# Minibinder variants against a bacterial GIY-YIG domain-containing protein

Target, a bacterial GIY-YIG domain-containing protein: MLWTVYVLVSNSSSRSYVGITKDLDRRLQQHNGELPGGARTTTHGRPWKIGVRYGPFEERGEAQRVEYEVKKRRGADRLVWVPAAPGI

Starting binder: MAKLKPGEYRIVKVEVVPITAIITLIFKRSKGKRLTIIELFIPFKSKKEAEKFAKKLIKIAKKQ

The predicted pose of the binder on its target:
Amino acid sequence: MLWTVYVLVSNSSSRSYVGITKDLDRRLQQHNGELPGGARTTTHGRPWKIGVRYGPFEERGEAQRVEYEVKKRRGADRLVWVPAAPGI
Amino acid sequence: MAKLKPGEYRIVKVEVVPITAIITLIFKRSKGKRLTIIELFIPFKSKKEAEKFAKKLIKIAKKQ
């Protein structure tokens, strides 16, 4: 399975959440409390929707590097960030 | 058409659903065998605004 980096946007607040996963549809359901295994930090701010996704990546480390770059941004900057050319 | 070079972006699709623009880009990484797909979900009302923004993003990425 291939890795995806994702940014979630809260529909009820100004919050965002950044993560990686092999199954974005399932992970989104977890964050929204539709399945068990969500994160404590996403309990508030439900429901969540996808703001950005990046992938696929064959290696977890590739996804983690992109996740790190996205997390460096704050607020709305996370929703519009793309890798620098000739970048990654 | 022309092949995508490492570090180069191409806009694949810009699509507007009720209150959200879906912008799909592809990007060739220096490492890795696959093109990276980036999907942005941005609250634009019109395709023209979304296309203009997508072009701006690519220009900004090139400068960095």
């Amino acid at each position: 399975m291939l890795w995806t980096v994702y940014v979630l946007v809260s529909n009820s607040s100004s919050r965002s959440y950044v993560g990686i996963t092999k199954d974005l549809d399932r992970r989104l359901q977890q964050h929204n409390g539709e399945l068990p295994g969500g994160a404590r930090t996403t309990t508030h701010g439900r429901p969540w929707k996808i703001g950005v996704r990046y992938g696929p990546f064959e290696e977890r480390g590739e996804a983690q590097r992109v996740e790190y770059e996205v997390k460096k941004r704050r607020g709305a900057d996370r929703l519009v960030w793309v890798p620098a050319a000739p970048g990654i | 058409m022309a092949k995508l070079k490492p570090g180069e972006y191409r806009i694949v699709k810009v699509e507007v659903v009720p209150i959200t623009a879906i912008i799909t880009l592809i990007f060739k990484r220096s490492k890795g065998k696959r093109l990276t797909i980036i999907e942005l979900f941005i609250p634009f009302k019109s395709k023209k605004e979304a296309e203009k923004f997508a072009k701006k993003l690519i220009k900004i990425a090139k400068k960095q």

None of these binders has been made or tested, so every structure and binding effect described here is a prediction.

## The third strand and the fold around it

What does I38R, in the binder's third strand, do to the starting design? It is strongly disfavored by the calculation. I38 lies against target Y54, V82 and P83, whereas the arginine variant cannot be placed reliably on the target. A charge probably fits poorly in this nonpolar patch. The starting design remains the template, the best design so far and the basis of the next variant.

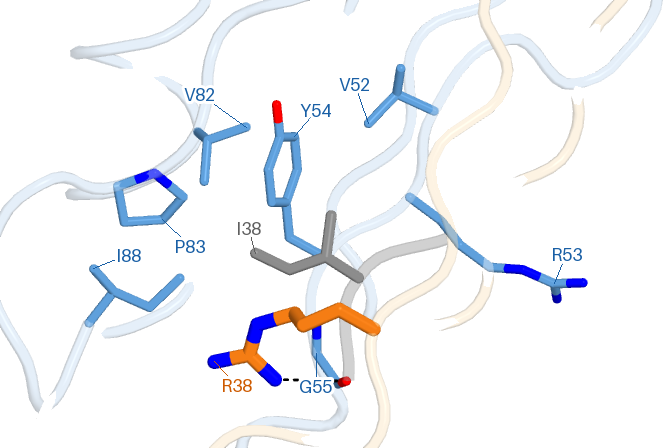
I38R near target Y54, V82 and P83, with the old side chain in gray, the new one in orange and target residues in blue. The close-ups each come from a single predicted structure, whose polar contacts are dashed; only those that persist from model to model count as bonds in the text.

How does T36L, on the same strand, fare? The variant is a far better predicted binder. Threonine contacts target G55 and F57; leucine keeps these and also reaches Y54. A larger, nonpolar side chain plausibly suits the aromatic rings better than a hydroxyl does. Binder L57 also shifts from target V80 to V82. T36L joins the template.

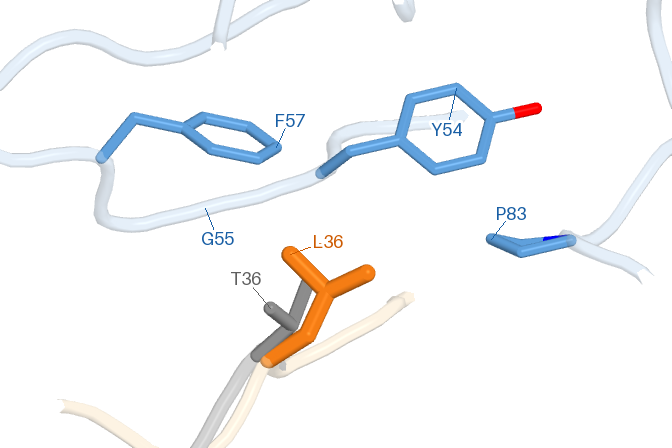
T36L beside target Y54, G55, F57 and P83.

Does V12A, in the first strand, matter? It is predicted to be harmless, with no gain. Neither valine nor alanine holds a lasting contact with the target, so the interface presumably has little to lose. The template keeps V12.

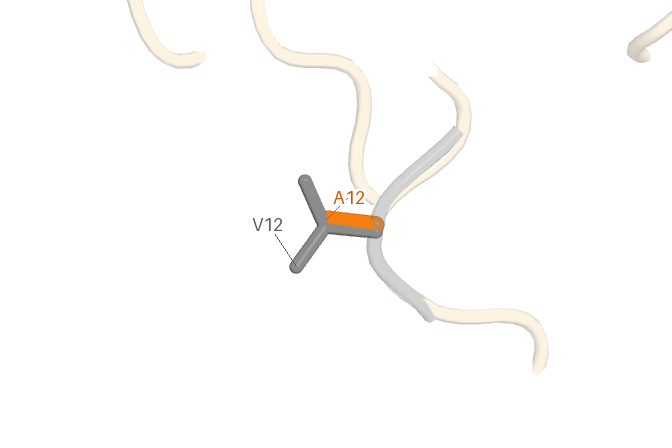
V12A, with no target residue near enough to show.

What follows from L35P+K47P? The pair outperforms the template in silico by a wide margin and is carried forward. Binder position 35, just before the third strand, only grazes target G55 and P56 with either residue, and position 47, in the helix, stays out of the interface. Elsewhere, binder P6 and F27 gain contact with target P86, and binder S30 forms a backbone hydrogen bond to it, while contacts with target L2 and V80 are lost. Proline restricts the backbone and may steady a useful shape, but neither mutation can be credited alone.

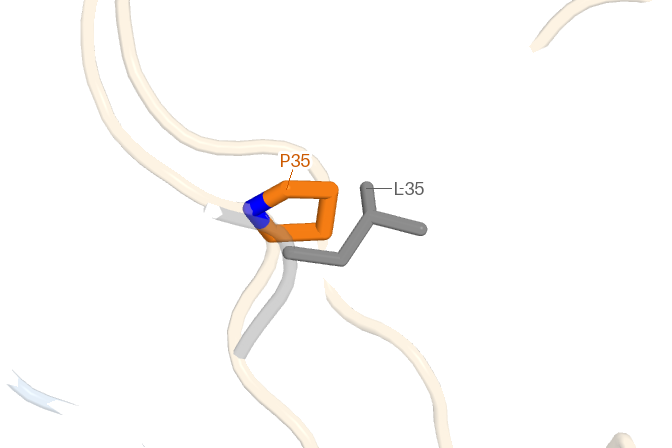
L35P, with no target residue within drawing range.

## The paired strands and the neighboring loop

How does K28D+I37K, on the second and third strands, compare with this template? It is expected to be a much weaker binder and is dropped. The contacts do not explain why: binder position 28 still brushes target P86, and position 37 keeps its backbone hydrogen bond to target G55.

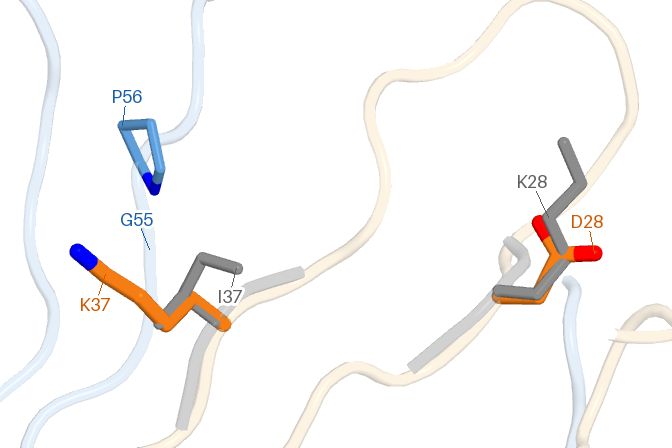
K28D+I37K, shown with target G55 and P56.

What about Y9F+R29K, in the first strand and the loop after the second? The calculation strongly disfavors it, and the template stands. Without its hydroxyl, binder residue 9 keeps target V82 but loses its packing and hydrogen bond with P83. Binder R29 rests against target F57, forms a salt bridge with E62 and hydrogen-bonds to the backbone of I88; lysine sustains none of this. Binder P6 and F27 also lose contacts with the target's C-terminal tail. Either mutation, though chemically modest, could be responsible.

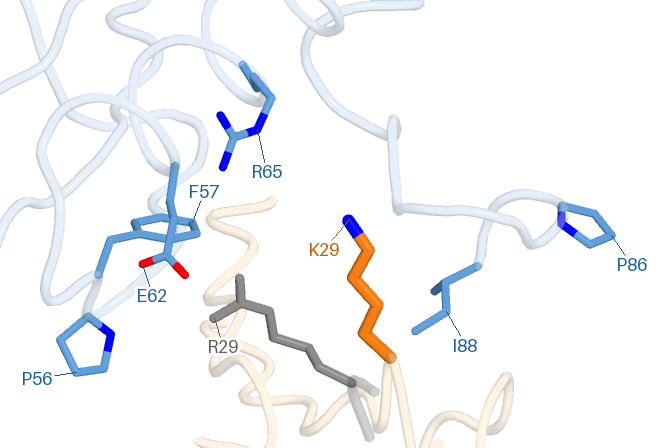
R29K among target F57, E62, R65 and I88.

Does shortening a third-strand side chain with E39D change anything? The prediction is essentially unchanged, so E39 stays. Aspartate preserves the backbone hydrogen bond, packing and salt bridge with target R53, whose flexible side chain can probably accommodate either length.

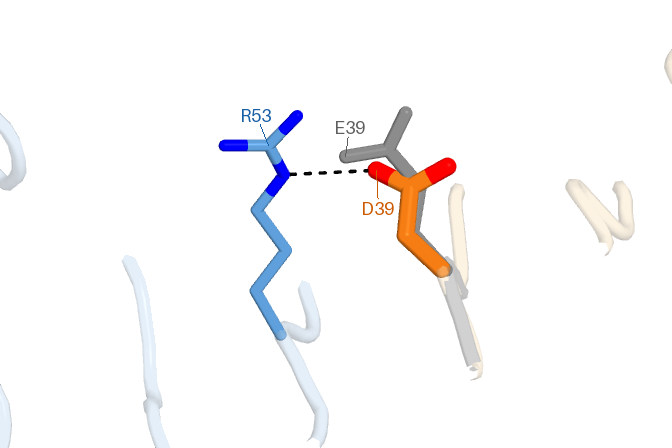
E39D next to target R53.

What is the effect of R29V+E39R? It is predicted to be very harmful and is set aside. No dependable bound arrangement emerges. Valine cannot make the salt bridge to target E62, and arginine at binder position 39 would face the like charge of target R53. Both changes may contribute.

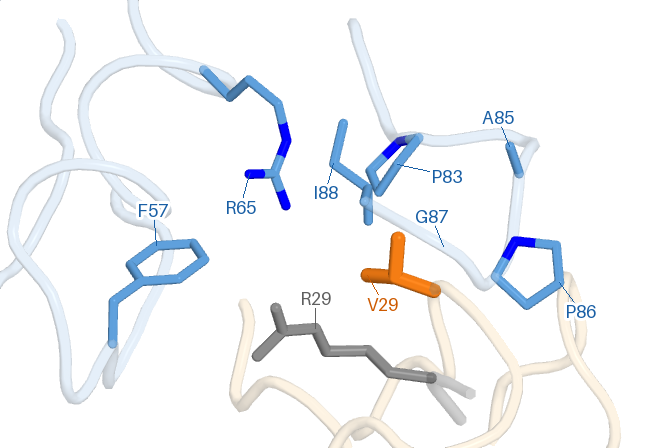
R29V, laid onto the earlier design's pose, near target F57, R65, P86 and I88.

What happens when E39Q removes the negative charge? The variant performs on a par with the template in silico and is not adopted. The salt bridge to target R53 disappears, but the backbone hydrogen bond and packing remain, and binder F41 now also touches that arginine. The salt bridge thus appears dispensable.

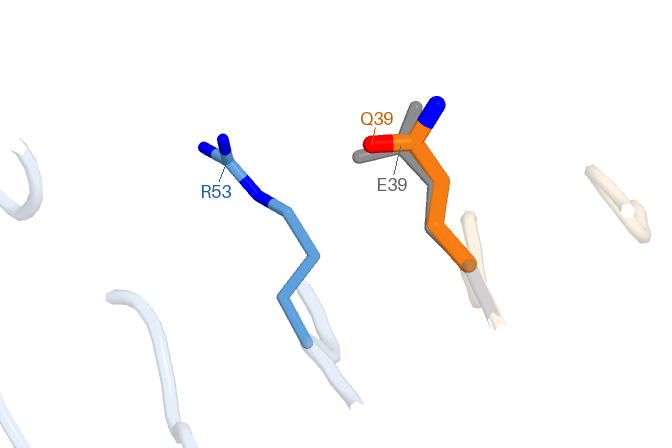
E39Q alongside target R53.

How does E39F+F41T, which moves an aromatic ring along the third strand, turn out? It is neither favored nor disfavored by the calculation, leaving the template as it is. F39 still lies against target R53. T41 gives up the ring's packing with target I50 and G51 but adds a hydrogen bond to the G51 backbone. Both positions keep their main-chain hydrogen bonds, suggesting that strand pairing matters more here than side-chain identity.

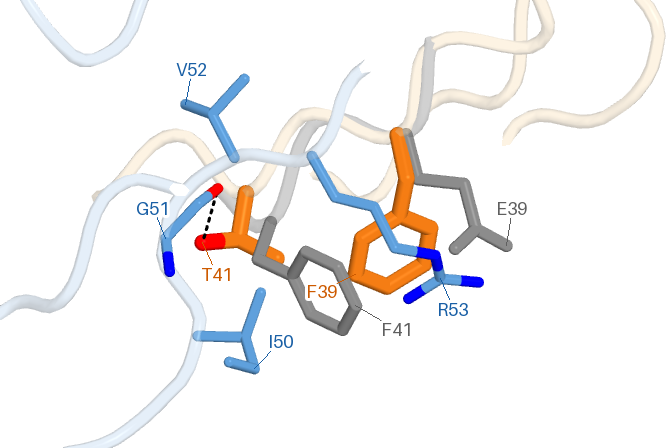
E39F+F41T along target I50, G51, V52 and R53.

## The target's C-terminal stretch and adjoining strand

What does P18G+L40F do? It is predicted to be helpful and becomes the template. Binder position 18, in a loop, has no persistent target contact before or after. On the third strand, L40 reaches only target V52, while F40 spans V52, L79, V80 and V82, although binder Y9 and I38 lose their hold on target P83. Fuller coverage of a hydrophobic patch is the likely benefit, but a contribution from the glycine cannot be excluded.

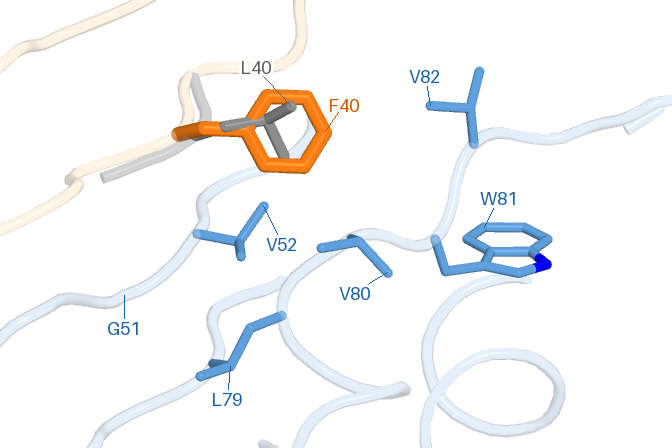
L40F facing target V52, L79, V80 and V82.

How does R29F+F40Y perform? It is a far poorer predicted binder and is not kept. F29 touches target P83 but gives up arginine's interactions with F57, E62 and I88, and binder F27 and S30 lose tail contacts. Y40 retains target V52, L79 and V80, loses V82 and hydrogen-bonds to the W81 backbone. The broader disruption lies around binder position 29, though the effects are not separated.

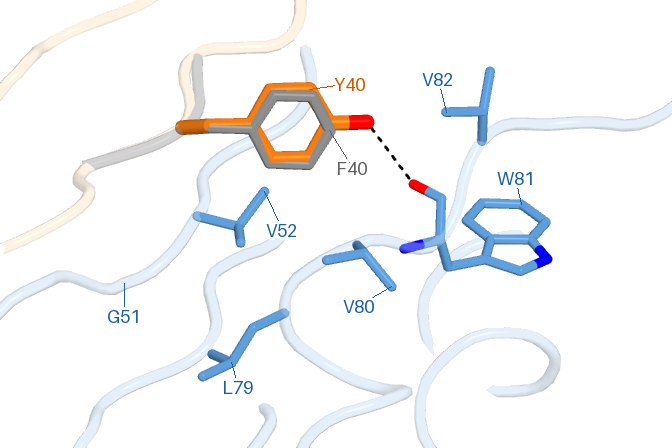
F40Y with target V52, L79, V80, W81 and V82.

What comes of F27I+R34F, in the second strand and the loop that follows? The variant greatly underperforms in silico, so the template holds. The F27 ring meets target P83, A85, P86 and I88, while the smaller isoleucine reaches only P83. F34 keeps target P56 and E58 and adds L2, but cannot form the salt bridge with E58. Reduced tail packing and the missing charge pair are both plausible causes.

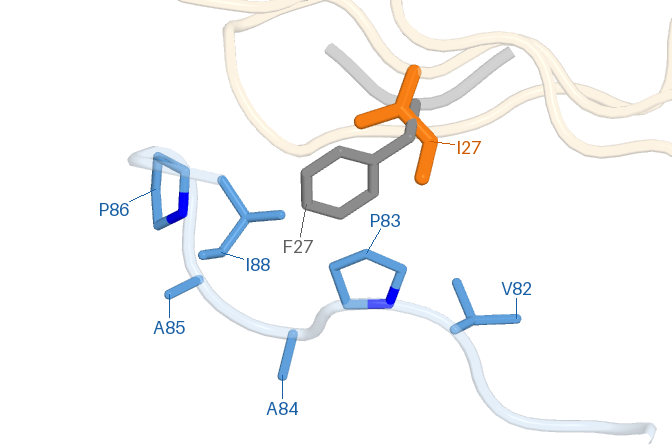
F27I beside target P83, A85, P86 and I88.

Where does G7W+F41H, on the first and third strands, rank? It is expected to be a weaker binder and is left behind. G7 only skims target A84 and P86; tryptophan settles against A85, while binder P6, Y9 and F27 lose tail contacts. H41 keeps target I50 and G51 but loses R53. The bulky tryptophan may disturb its neighbors, although the histidine could share the blame.

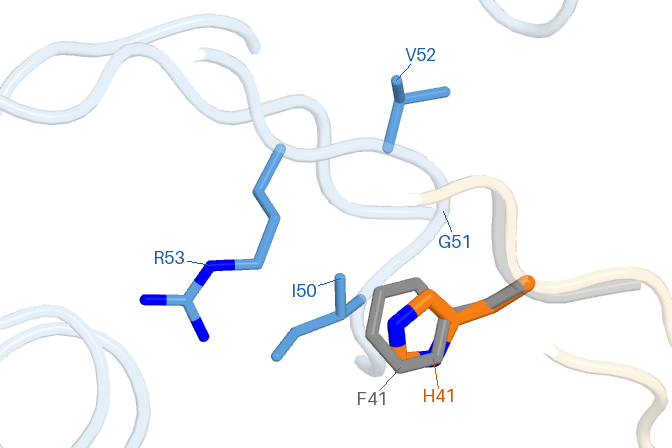
F41H near target I50, G51 and R53.

## The binder's charged loop and flanking strands

Does R34K alter the prediction? Hardly: it is an equally good predicted binder, and R34 is retained. Lysine loses the packing against target P56 and E58 yet preserves the salt bridge with E58. Positive charge may be the main requirement here.

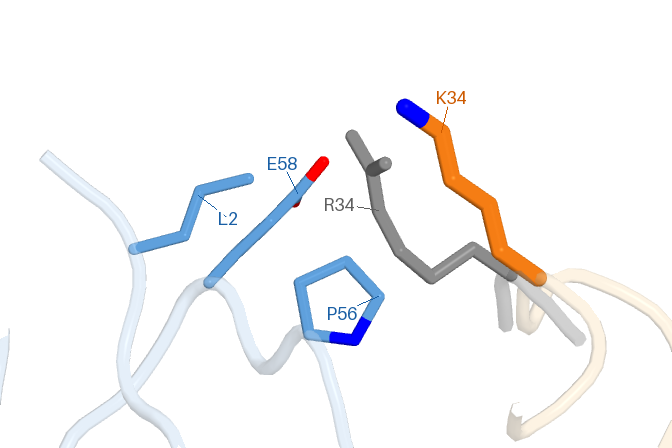
R34K with target L2, P56 and E58.

How does A2K+K28D fare? It is disfavored by the calculation and discarded. Binder position 2, near the N-terminus, engages the target with neither residue. D28 loses lysine's glancing contact with target P86, and neighboring binder F27 loses target I88. K28D also appeared in the disfavored K28D+I37K, which casts suspicion on it without isolating its effect.

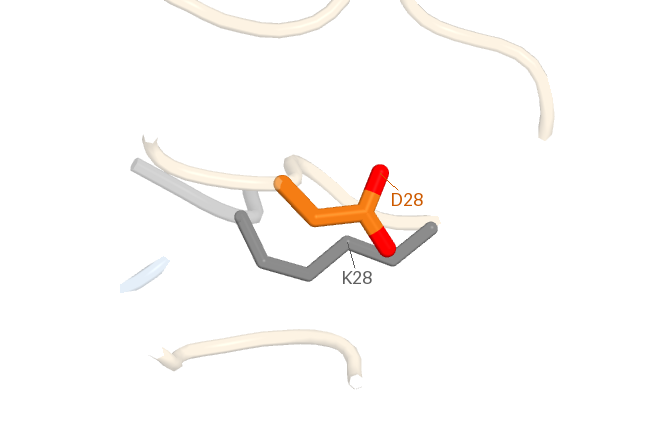
K28D, with no target residue close enough to appear.

What does F41V do to the template? It is predicted to be harmless but brings no advantage, so F41 stays. Valine loses the packing with target I50, G51 and R53, and binder E39 loses its salt bridge. The backbone hydrogen bond to target G51 survives, again suggesting that the main chain does the essential work.

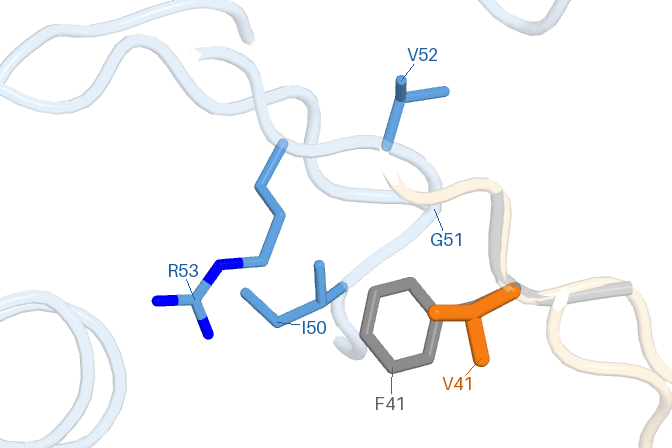
F41V opposite target I50, G51, V52 and R53.

What is the result of R29P+R34F, both in the loop? The pair is predicted to be highly harmful and is not carried forward. Proline leaves only a faint contact with target I88, and phenylalanine touches target E58 without pairing with its charge. The salt bridges to target E62 and E58 are gone, and binder P6 and F27 lose tail contacts. The loop has probably lost its anchoring.

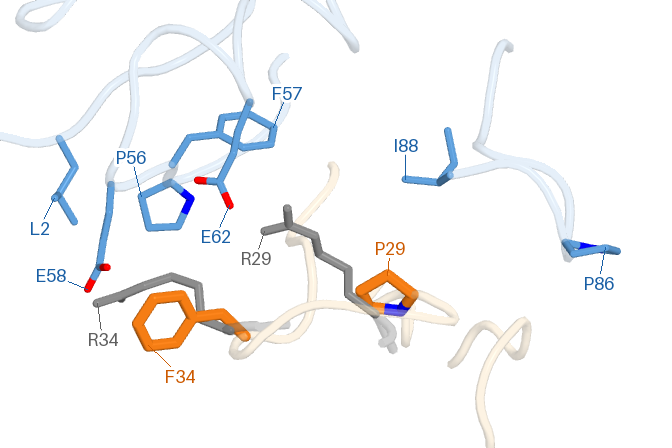
R29P+R34F near target F57, E58, E62 and I88.

And R29V by itself? It underperforms in silico, and the template keeps arginine. Valine merely brushes target P86, giving up F57, E62 and I88, while binder F27 loses target A85, P86 and I88. This isolated mutation suggests that R29 both makes useful contacts and helps hold the target's tail against F27.

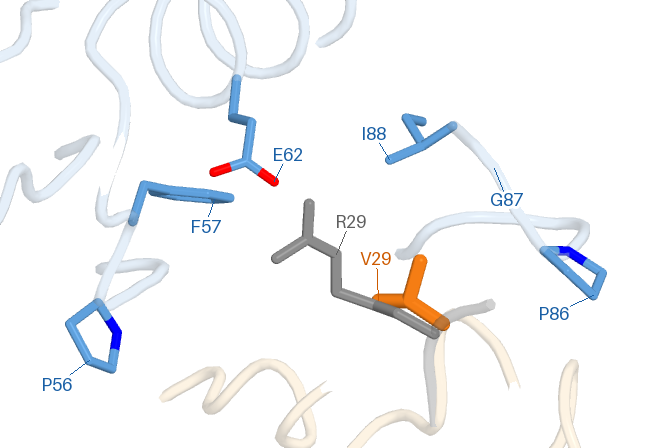
R29V among target F57, E62, P86 and I88.

## The whole interface

The best design overall carries P18G+L35P+T36L+L40F+K47P. It is a far better predicted binder than the starting design, and its interface is modelled with confidence.

Its sequence: MAKLKPGEYRIVKVEVVGITAIITLIFKRSKGKRPLIIEFFIPFKSPKEAEKFAKKLIKIAKKQ

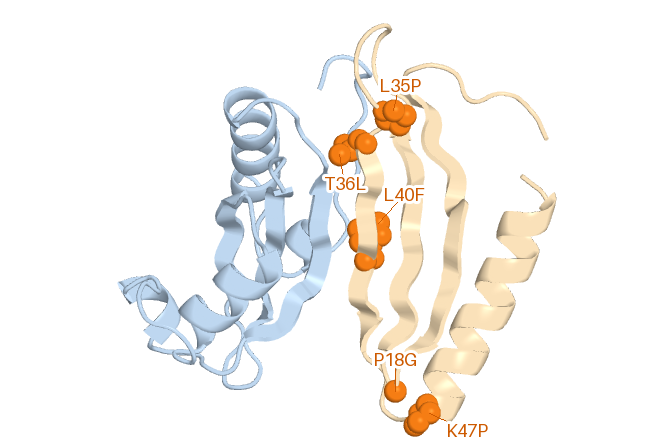
The final complex, with the target in pale blue, the binder in pale orange and the side chains that differ from the start as orange spheres.

The predictions favor a binder strand that pairs with the target's, with binder positions 37, 39 and 41 making backbone hydrogen bonds to target G55, R53 and G51. The intervening positions suit substantial hydrophobic side chains: L36 against target Y54 and F57, I38 against target Y54 and V82, and F40 over target V52, L79, V80 and V82. Positions 39 and 41 accept varied side chains. Binder prolines 35 and 47 are favored as a pair, just as F40 is favored together with G18.

Beyond that strand, the calculation prefers arginine at binder position 29, linking target F57, E62 and I88. Less directly, it supports an aromatic ring at binder position 27 against the target's tail and a positive charge at position 34 opposite target E58.

The clearest things to avoid, by these predictions, are arginine in the nonpolar site at binder position 38 and the replacement of R29. Aspartate at 28, phenylalanine at 34, arginine at 39 and tryptophan at 7 also deserve caution, although each appears only in combination with another mutation.